Our target is human PH domain leucine-rich repeat-containing protein phosphatase 2, or PHLPP2.

Here is its sequence: SHGLAEMAGQRNKLCVSALAMDSFAEGVGAVYGMFDGDRNEELPRLLQCTMADVLLEEVQQSTNDTVFMANTFLVSHRKLGMAGQKLGSSALLCYIRPDTADPASSFSLTVANVGTCQAVLCRGGKPVPLSKVFSLEQDPEEAQRVKDQKAIITEDNKVNGVTCCTRMLGCTYLYPWILPKPHISSTPLTIQDELLILGNKALWEHLSYTEAVNAVRHVQDPLAAAKKLCTLAQSYGCQDNVGAMVVYL

And here is the starting nanobody, numbered sequentially along the chain: EVQLVESGGGLVKPGGSLRLSCAASGFTFSSYDAAWFRQAPGKEREFVSAIRSGGDETYADSVKGRFTISRDNAKNSLYLQMNSLRAEDTAVYYCAANERELRDQFHEVYDVWGQGTLVTVSS

Modelled complex:
Amino acid sequence: SHGLAEMAGQRNKLCVSALAMDSFAEGVGAVYGMFDGDRNEELPRLLQCTMADVLLEEVQQSTNDTVFMANTFLVSHRKLGMAGQKLGSSALLCYIRPDTADPASSFSLTVANVGTCQAVLCRGGKPVPLSKVFSLEQDPEEAQRVKDQKAIITEDNKVNGVTCCTRMLGCTYLYPWILPKPHISSTPLTIQDELLILGNKALWEHLSYTEAVNAVRHVQDPLAAAKKLCTLAQSYGCQDNVGAMVVYL
Amino acid sequence: EVQLVESGGGLVKPGGSLRLSCAASGFTFSSYDAAWFRQAPGKEREFVSAIRSGGDETYADSVKGRFTISRDNAKNSLYLQMNSLRAEDTAVYYCAANERELRDQFHEVYDVWGQGTLVTVSS
């Protein structure tokens, strides 16, 4: 089961969207996603509506989680077409399925992302980050890559003065500096794995991973848990769109 | 240092042939998928051909029957034999490689790129 909360804050638009399917691929697996367009609502809406179908097609082409998750991002990026020329979106996708090595006894979780939405797993009461923050500030290797490809990094720490985010779906006019190829991690799930939190940039700017886990760990209703995370971020001063999803494992 | 270096470009008349080479160093080339892309002035980078680590070949429709991709893993080299060249084949040709079995026609797949070699097809 899952719960989702999305709050506009002080903004006129909600540019965060989410995808949640507790029953995916004929009931075999589950998929959860979060998308953040920063100042555009168009791309998160498109990804929300299309990415699960792309994943469904890609899992039929490969049994390798790294391959079908990466291809899902790349195909979704291409399907944005003209809408993705100057607009971009963070994308985070989590896929839970029976573990192919031992499907009778366990599930696996694969997380893929571009941008700044993050997934955190609560394992034995401790946070385990499963995604990567693609920003000039937090990822020195990405900053170096962008510089090696001769992008201009402005004084406000933005690629060509446009964005601090080094990977996203869309923004094709900024290729090769801004890339759609995701970070992907996989882990087998055990009984120690209690819940999964998906959040956009605004959530994680105001809550540490430990704080988020502690806030929701003993909340029985996942919708209440998601709302608690967003409310805490707002109480700490968040004025932007904030989104949180809590998935009980 | 991970590197791809193209060679073999030049000026050729329509209907002629040219063979491009790409030398790989700094990684285990035999485990990588490899591809050729091209970019004409003022145009987007375009897929030409790919060859998987297992040998499976893919070609753009515009070059099928005229171009042949091949690899020599013992020499860490990728090749493109270009026959029946046309004016529209004029472009800078790039060698690219990626370790994963991803969509081979998408340039965003490839982590390793060469600097390119110019092919000009002109009377």
């Amino acid at each position: 089961s899952h719960g989702l909360a999305e709050m506009a804050g002080q903004r006129n638009k909600l540019c965060v969207s989410a995808l949640a399917m507790d029953s995916f691929a004929e009931g075999v697996g589950a998929v959860y996603g979060m998308f953040d367009g920063d100042r555009n609502e168009e791309l998160p809406r498109l990804l929300q509506c299309t990415m699960a179908d792309v994943l469904l097609e890609e899992v039929q082409q490969s049994t390798n989680d790294t391959v079908f998750m990466a291809n899902t991002f790349l195909v979704s990026h291409r399907k944005l077409g003209m809408a993705g020329q100057k607009l971009g979106s963070s994308a985070l996708l989590c896929y839970i399925r029976p573990d192919t090595a031992d499907p009778a006894s366990s599930f696996s979780l694969t997380v893929a992302n571009v941008g700044t939405c993050q997934a955190v797993l609560c394992r034995g009461g401790k946070p385990v980050p499963l995604s990567k923050v693609f920003s000039l500030e937090q990822d020195p290797e990405e900053a170096q890559r962008v510089k090696d490809q001769k992008a201009i990094i402005t004084e406000d720490n933005k690629v060509n003065g446009v964005t601090c985010c080094t990977r996203m779906l869309g923004c094709t006019y900024l290729y090769p500096w801004i890339l759609p190829k995701p970070h992907i991690s996989s882990t087998p799930l055990t009984i120690q794995d209690e819940l999964l939190i998906l959040g956009n940039k605004a959530l994680w700017e105001h809550l540490s991973y430990t704080e988020a886990v502690n806030a929701v760990r003993h909340v029985q209703d996942p919708l209440a848990a998601a709302k608690k995370l967003c409310t805490l971020a707002q109480s700490y001063g968040c004025q932007d769109n904030v989104g949180a999803m809590v998935v009980y494992l | 240092e991970v590197q791809l270096v193209e060679s073999g470009g030049g000026l050729v008349k329509p209907g002629g042939s040219l063979r491009l080479s790409c030398a790989a160093s700094g990684f285990t080339f035999s485990s990588y998928d490899a591809a050729w892309f091209r970019q004409a002035p003022g145009k987007e980078r375009e897929f030409v051909s790919a060859i998987r680590s297992g040998g499976d070949e893919t070609y753009a429709d515009s070059v099928k029957g005229r171009f042949t991709i091949s690899r020599d893993n013992a020499k860490n080299s990728l090749y493109l034999q270009m026959n029946s060249l046309r004016a529209e084949d004029t472009a800078v040709y790039y060698c690219a490689a990626n370790e994963r079995e991803l969509r081979d026609q998408f340039h965003e797949v490839y982590d390793v790129w060469g600097q390119g070699t110019l092919v000009t097809v002109s009377s």

Every structure and outcome that follows is a computer prediction, and none has been measured.

Our first trial makes the replacement R100I, in the nanobody's CDR3 loop, and it is predicted to diminish binding. The arginine rests against the target's T66. With isoleucine, the nanobody can no longer be placed reliably, so we have no new contacts to compare. Isoleucine branches close to the backbone and may fit awkwardly here. The starting design remains the incumbent, our best so far.

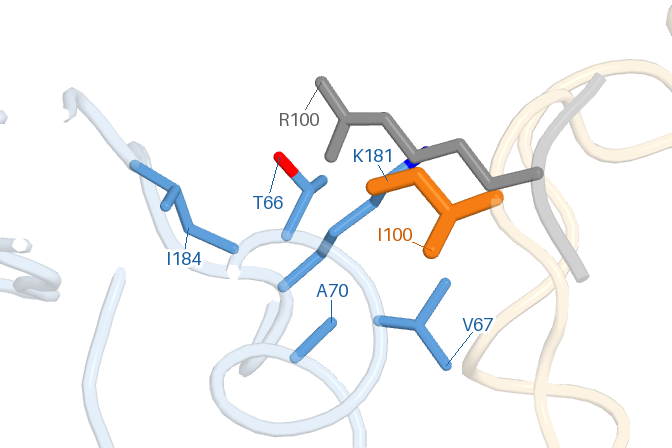
R100I is shown with target residues T66, V67, A70, K181 and I184, with the old side chain in gray, the new one in orange and the target's residues in blue. In every panel, a dashed line is a polar contact in that particular model; the text follows the consensus of the predictions, so the two can differ.

Next door in the loop, E101L also diminishes predicted binding. The glutamate only grazes the target's V67 and N71, yet the leucine variant has no trustworthy pose. Such faint contacts don't explain the loss. We keep E101.

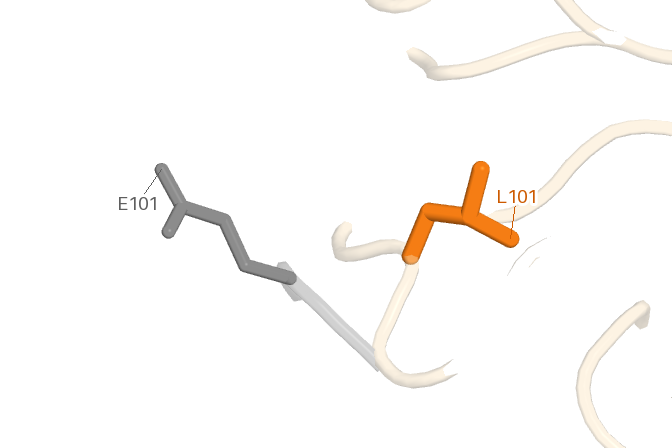
E101L is shown in close-up, with no target residue near enough to be drawn.

Back at position 100, we try R100L, and the prediction is a boost in binding. Leucine lies against the target's T66, just as arginine does, so that contact needs no positive charge. Leucine and isoleucine are equally large and both nonpolar, which suggests that shape is what separates their outcomes. L100 goes into the incumbent.

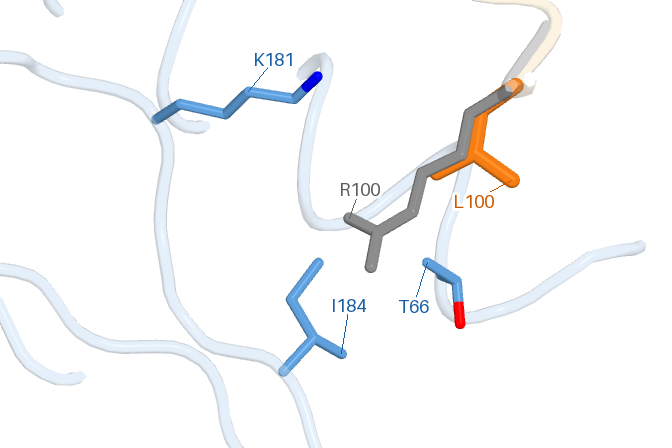
R100L appears with the target's T66, K181 and I184.

Further along CDR3, the replacement V109D is expected to diminish binding. Valine makes a hydrogen bond to the target's K181 through its backbone. Aspartate trades that for a salt bridge with the target's R78. Elsewhere, the binder's D111 gains packing against K181, but its L102 comes away from the target's V67 and A70, and its R103 stops packing against the target's N71. The new charge pair apparently fails to make up for the contacts given up. The incumbent stands.

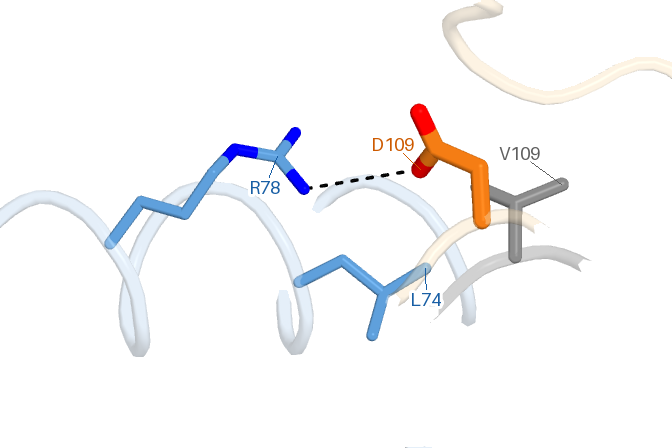
V109D is drawn beside target residues L74 and R78.

Now take F106W, which is predicted to diminish binding sharply. This CDR3 phenylalanine sits on a helical patch of the target formed by L74, V75 and R78, where two nonpolar side chains and the hydrocarbon stem of an arginine can cushion a ring. Tryptophan is aromatic too, but it yields no dependable complex. Its larger ring may be more than the patch can accommodate, and F106 stays.

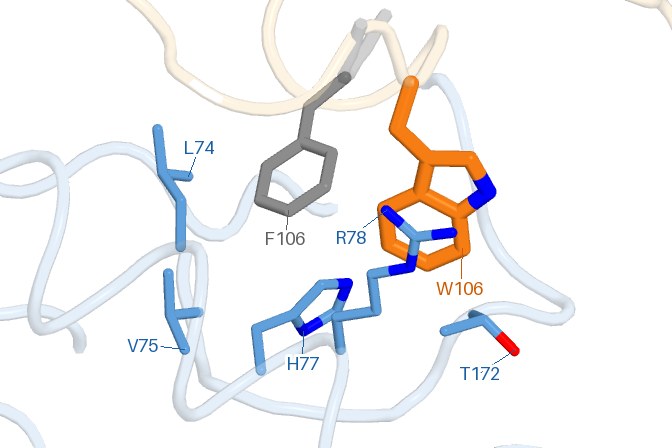
F106W is shown among the target's L74, V75, H77, R78 and T172.

With V109E, computed binding again diminishes greatly. Where valine holds a backbone hydrogen bond to the target's K181, glutamate leaves the whole pose uncertain. Both acidic replacements here fare badly, the longer one more so, which could reflect charge, size or both. The incumbent is unchanged.

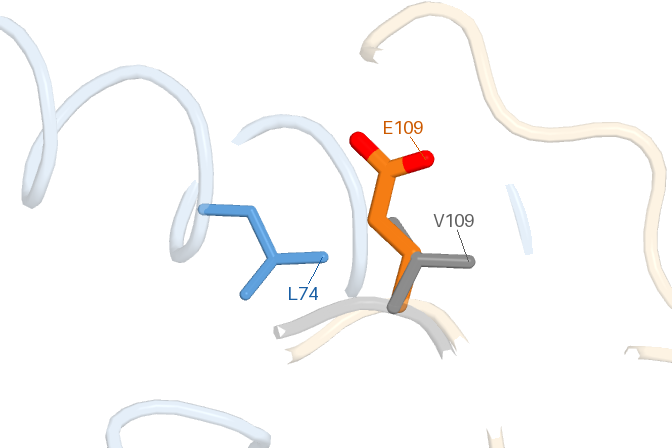
V109E appears next to the target's L74.

At the same position, V109A is predicted to give binding a large boost. Alanine keeps the backbone hydrogen bond to the target's K181, and the binder's L100 now reaches the target's V67 as well. A bond made by the backbone asks little of the side chain, so a plausible reading is that a small, neutral one lets the loop settle more comfortably. The incumbent now carries L100 and A109.

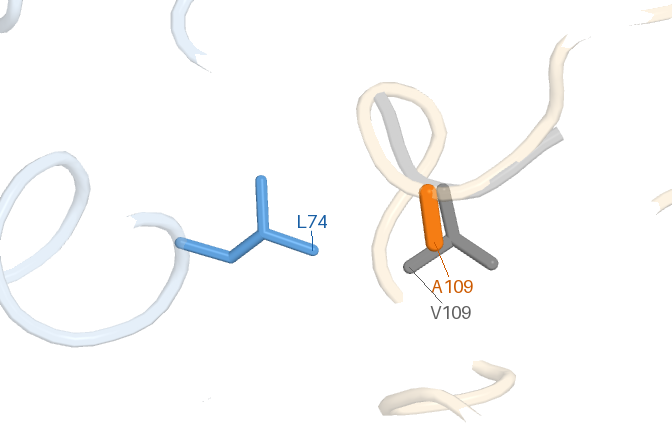
V109A appears next to the target's L74.

The next trial pairs E108D with A109K, and modelled binding diminishes steeply. In the incumbent, E108 forms a salt bridge with the target's R78 and lies against its H77 and P180, while A109 bonds to the target's K181. The double variant finds no convincing position. Aspartate may be too short to do glutamate's work, and lysine puts a long, charged chain where a small one does well, but we cannot divide the blame. Neither is kept.

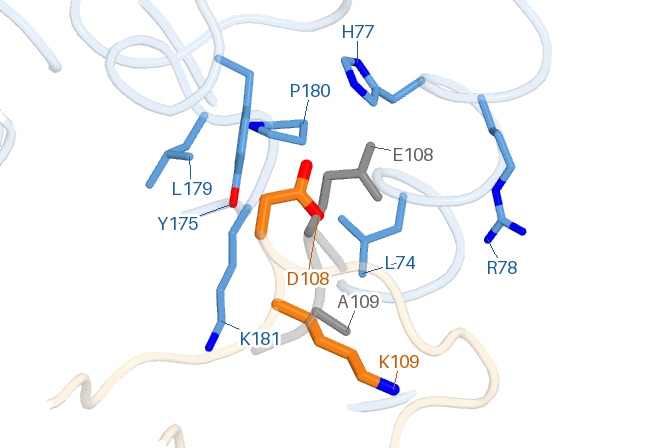
E108D and A109K are shown with target residues including H77, R78, Y175, P180 and K181.

Then come N98E and D111W, near the two ends of CDR3, together predicted to diminish binding severely. Both original residues engage the target's K181: N98 through a hydrogen bond, D111 through packing and a salt bridge. After the change, the pose is too uncertain to read. Tryptophan cannot supply that salt bridge, and glutamate may be too long at position 98, though this trial tests neither alone. The incumbent holds.

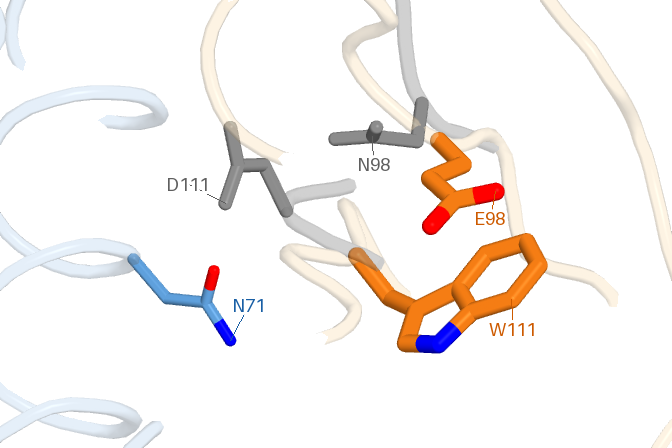
D111W and N98E are drawn with the target's N71, with the old binder laid onto the new pose.

Combining N98W with E108N likewise diminishes expected binding by a wide margin. The residues being replaced provide a hydrogen bond to the target's K181 and a salt bridge to its R78, respectively, and no reliable complex emerges without them. Disturbing the partners of both basic residues at once is a likely cause, although either replacement might be enough. We set both aside.

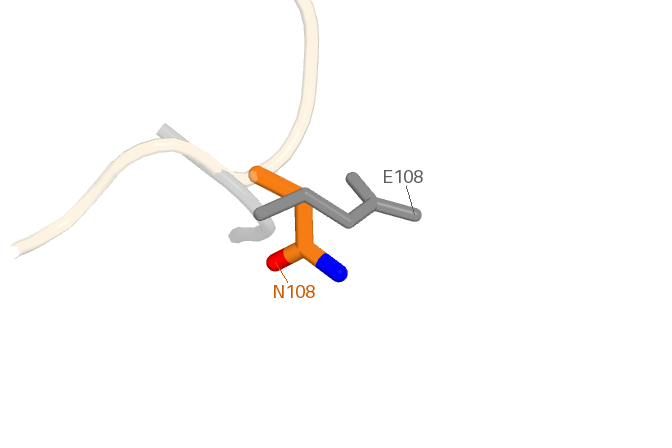
E108N is shown with the old binder overlaid on the new pose and no target residue close enough to draw.

We turn to N98D with H107M, a pair predicted to boost binding. At position 98, the hydrogen bond to the target's K181 becomes a salt bridge, with almost no change in side-chain size. At position 107, methionine takes over from histidine against the target's Y175, and the binder's E108 gains contact with that tyrosine too. An acid suits a lysine, and a flexible, sulfur-bearing chain suits an aromatic ring, so either or both could be responsible. D98 and M107 join the incumbent together.

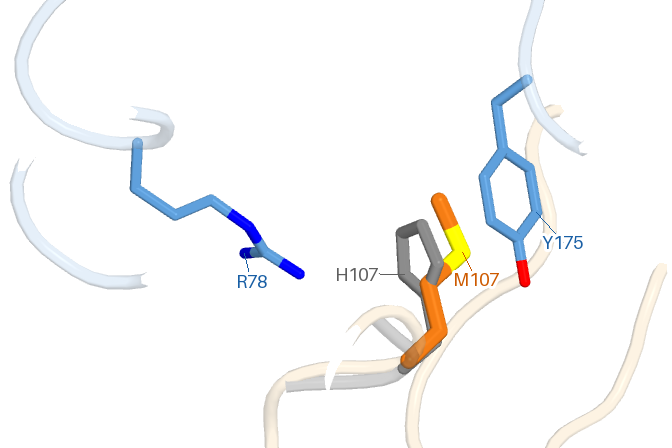
H107M is shown with target residues R78 and Y175.

Returning to position 106, we find that F106K is predicted to diminish binding heavily. Phenylalanine covers the target's L74, V75 and R78, whereas the lysine variant cannot be positioned with any assurance. Lysine lacks the ring and would bring a positive charge to nonpolar residues beside an arginine, probably a poor match. We retain phenylalanine.

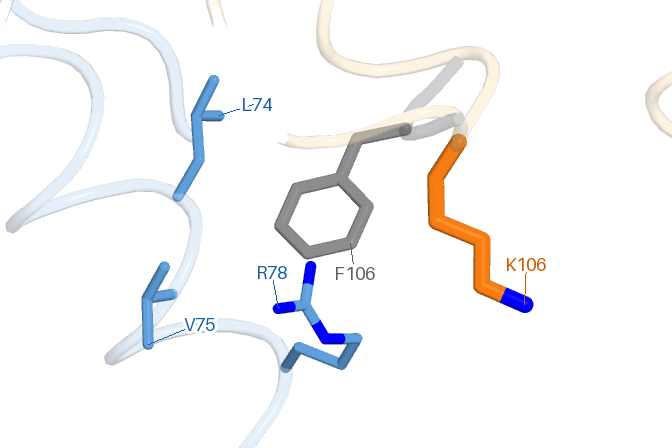
F106K is drawn with the target's L74, V75 and R78.

The opposite charge, F106E, also greatly diminishes predicted binding. Here we do have contacts to inspect. Glutamate still touches the target's R78, without forming a salt bridge, and loses L74 and V75. The binder's L102 also lets go of L74, and its R103 of V75. Meanwhile the binder's D104 picks up a backbone hydrogen bond to the target's N71 and packing against L74 and R78, evidently too little to compensate. Taken with tryptophan and lysine, this suggests the patch prefers a nonpolar group of about phenylalanine's size. F106 remains.

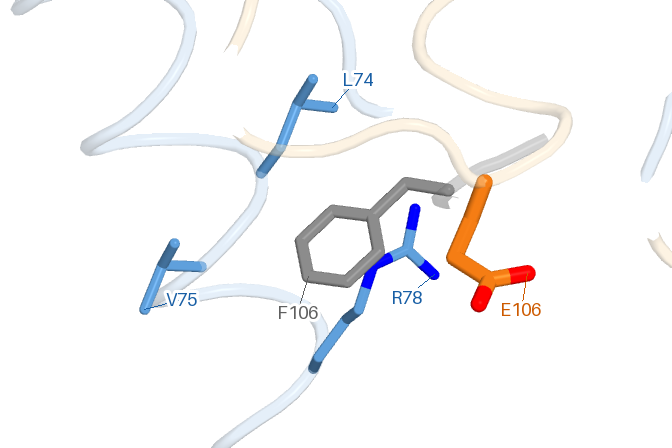
F106E is drawn with the target's L74, V75 and R78.

Making R103N and E108Q together is computed to diminish binding. Asparagine at 103 preserves the backbone hydrogen bond to the target's N71, but gives up arginine's salt bridge to E58 and its contact with V75. Glutamine at 108 still leans on the target's Y175 and P180, but loses H77 and the salt bridge to R78. The missing charge pairs are a reasonable explanation, though their separate costs are unknown. Neither replacement is carried forward.

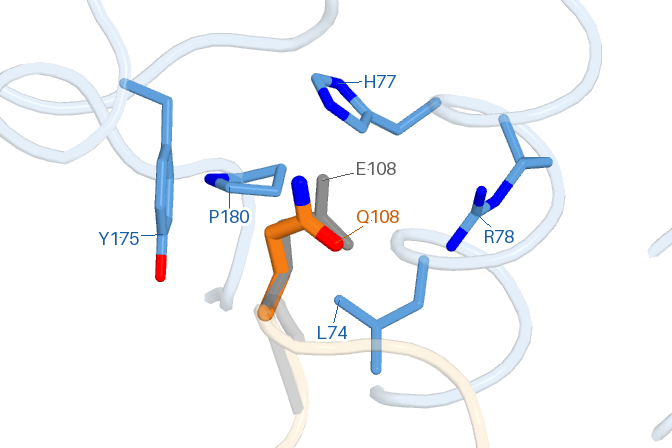
E108Q is shown among target residues L74, H77, R78, Y175 and P180.

The best design of the series therefore carries N98D, R100L, H107M and V109A. Its interface is modelled with confidence, and it is predicted to bind far better than the starting nanobody.

Here is its sequence: EVQLVESGGGLVKPGGSLRLSCAASGFTFSSYDAAWFRQAPGKEREFVSAIRSGGDETYADSVKGRFTISRDNAKNSLYLQMNSLRAEDTAVYYCAADELELRDQFMEAYDVWGQGTLVTVSS

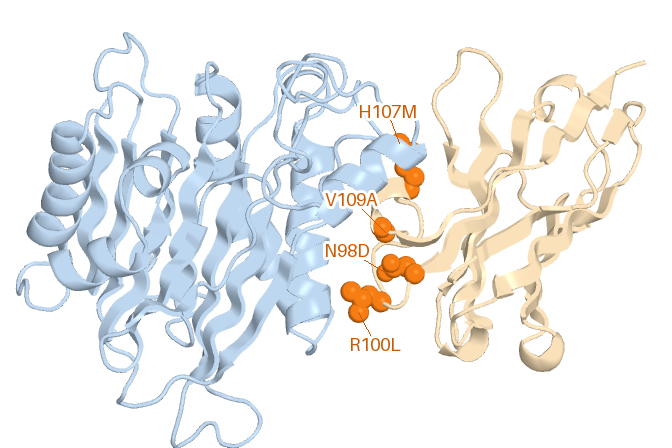
The whole final complex is shown with the target in pale blue, the binder in pale orange and the side chains that differ from the start as orange spheres.

So what does this target want from a binder? The predictions favor a CDR3 that combines nonpolar packing with well-placed charges. On the target's helical surface, that means leucine at binder position 100 against T66 and V67, leucine at 102 against V67, A70, N71 and L74, and phenylalanine at 106 against L74, V75 and R78. Methionine at 107 suits the target's Y175, though it is only tested alongside D98.

Around that packing, the favored design pairs its R103 with the target's E58, its E108 with the target's R78, and its D98 and D111 with the target's K181. Position 109 does best as a small, neutral alanine, with its backbone bonded to that same lysine.

The predictions argue against a charge or a larger ring at 106, an acidic or long side chain at 109, isoleucine at 100, leucine at 101, and combinations of replacements that strip away the salt bridges.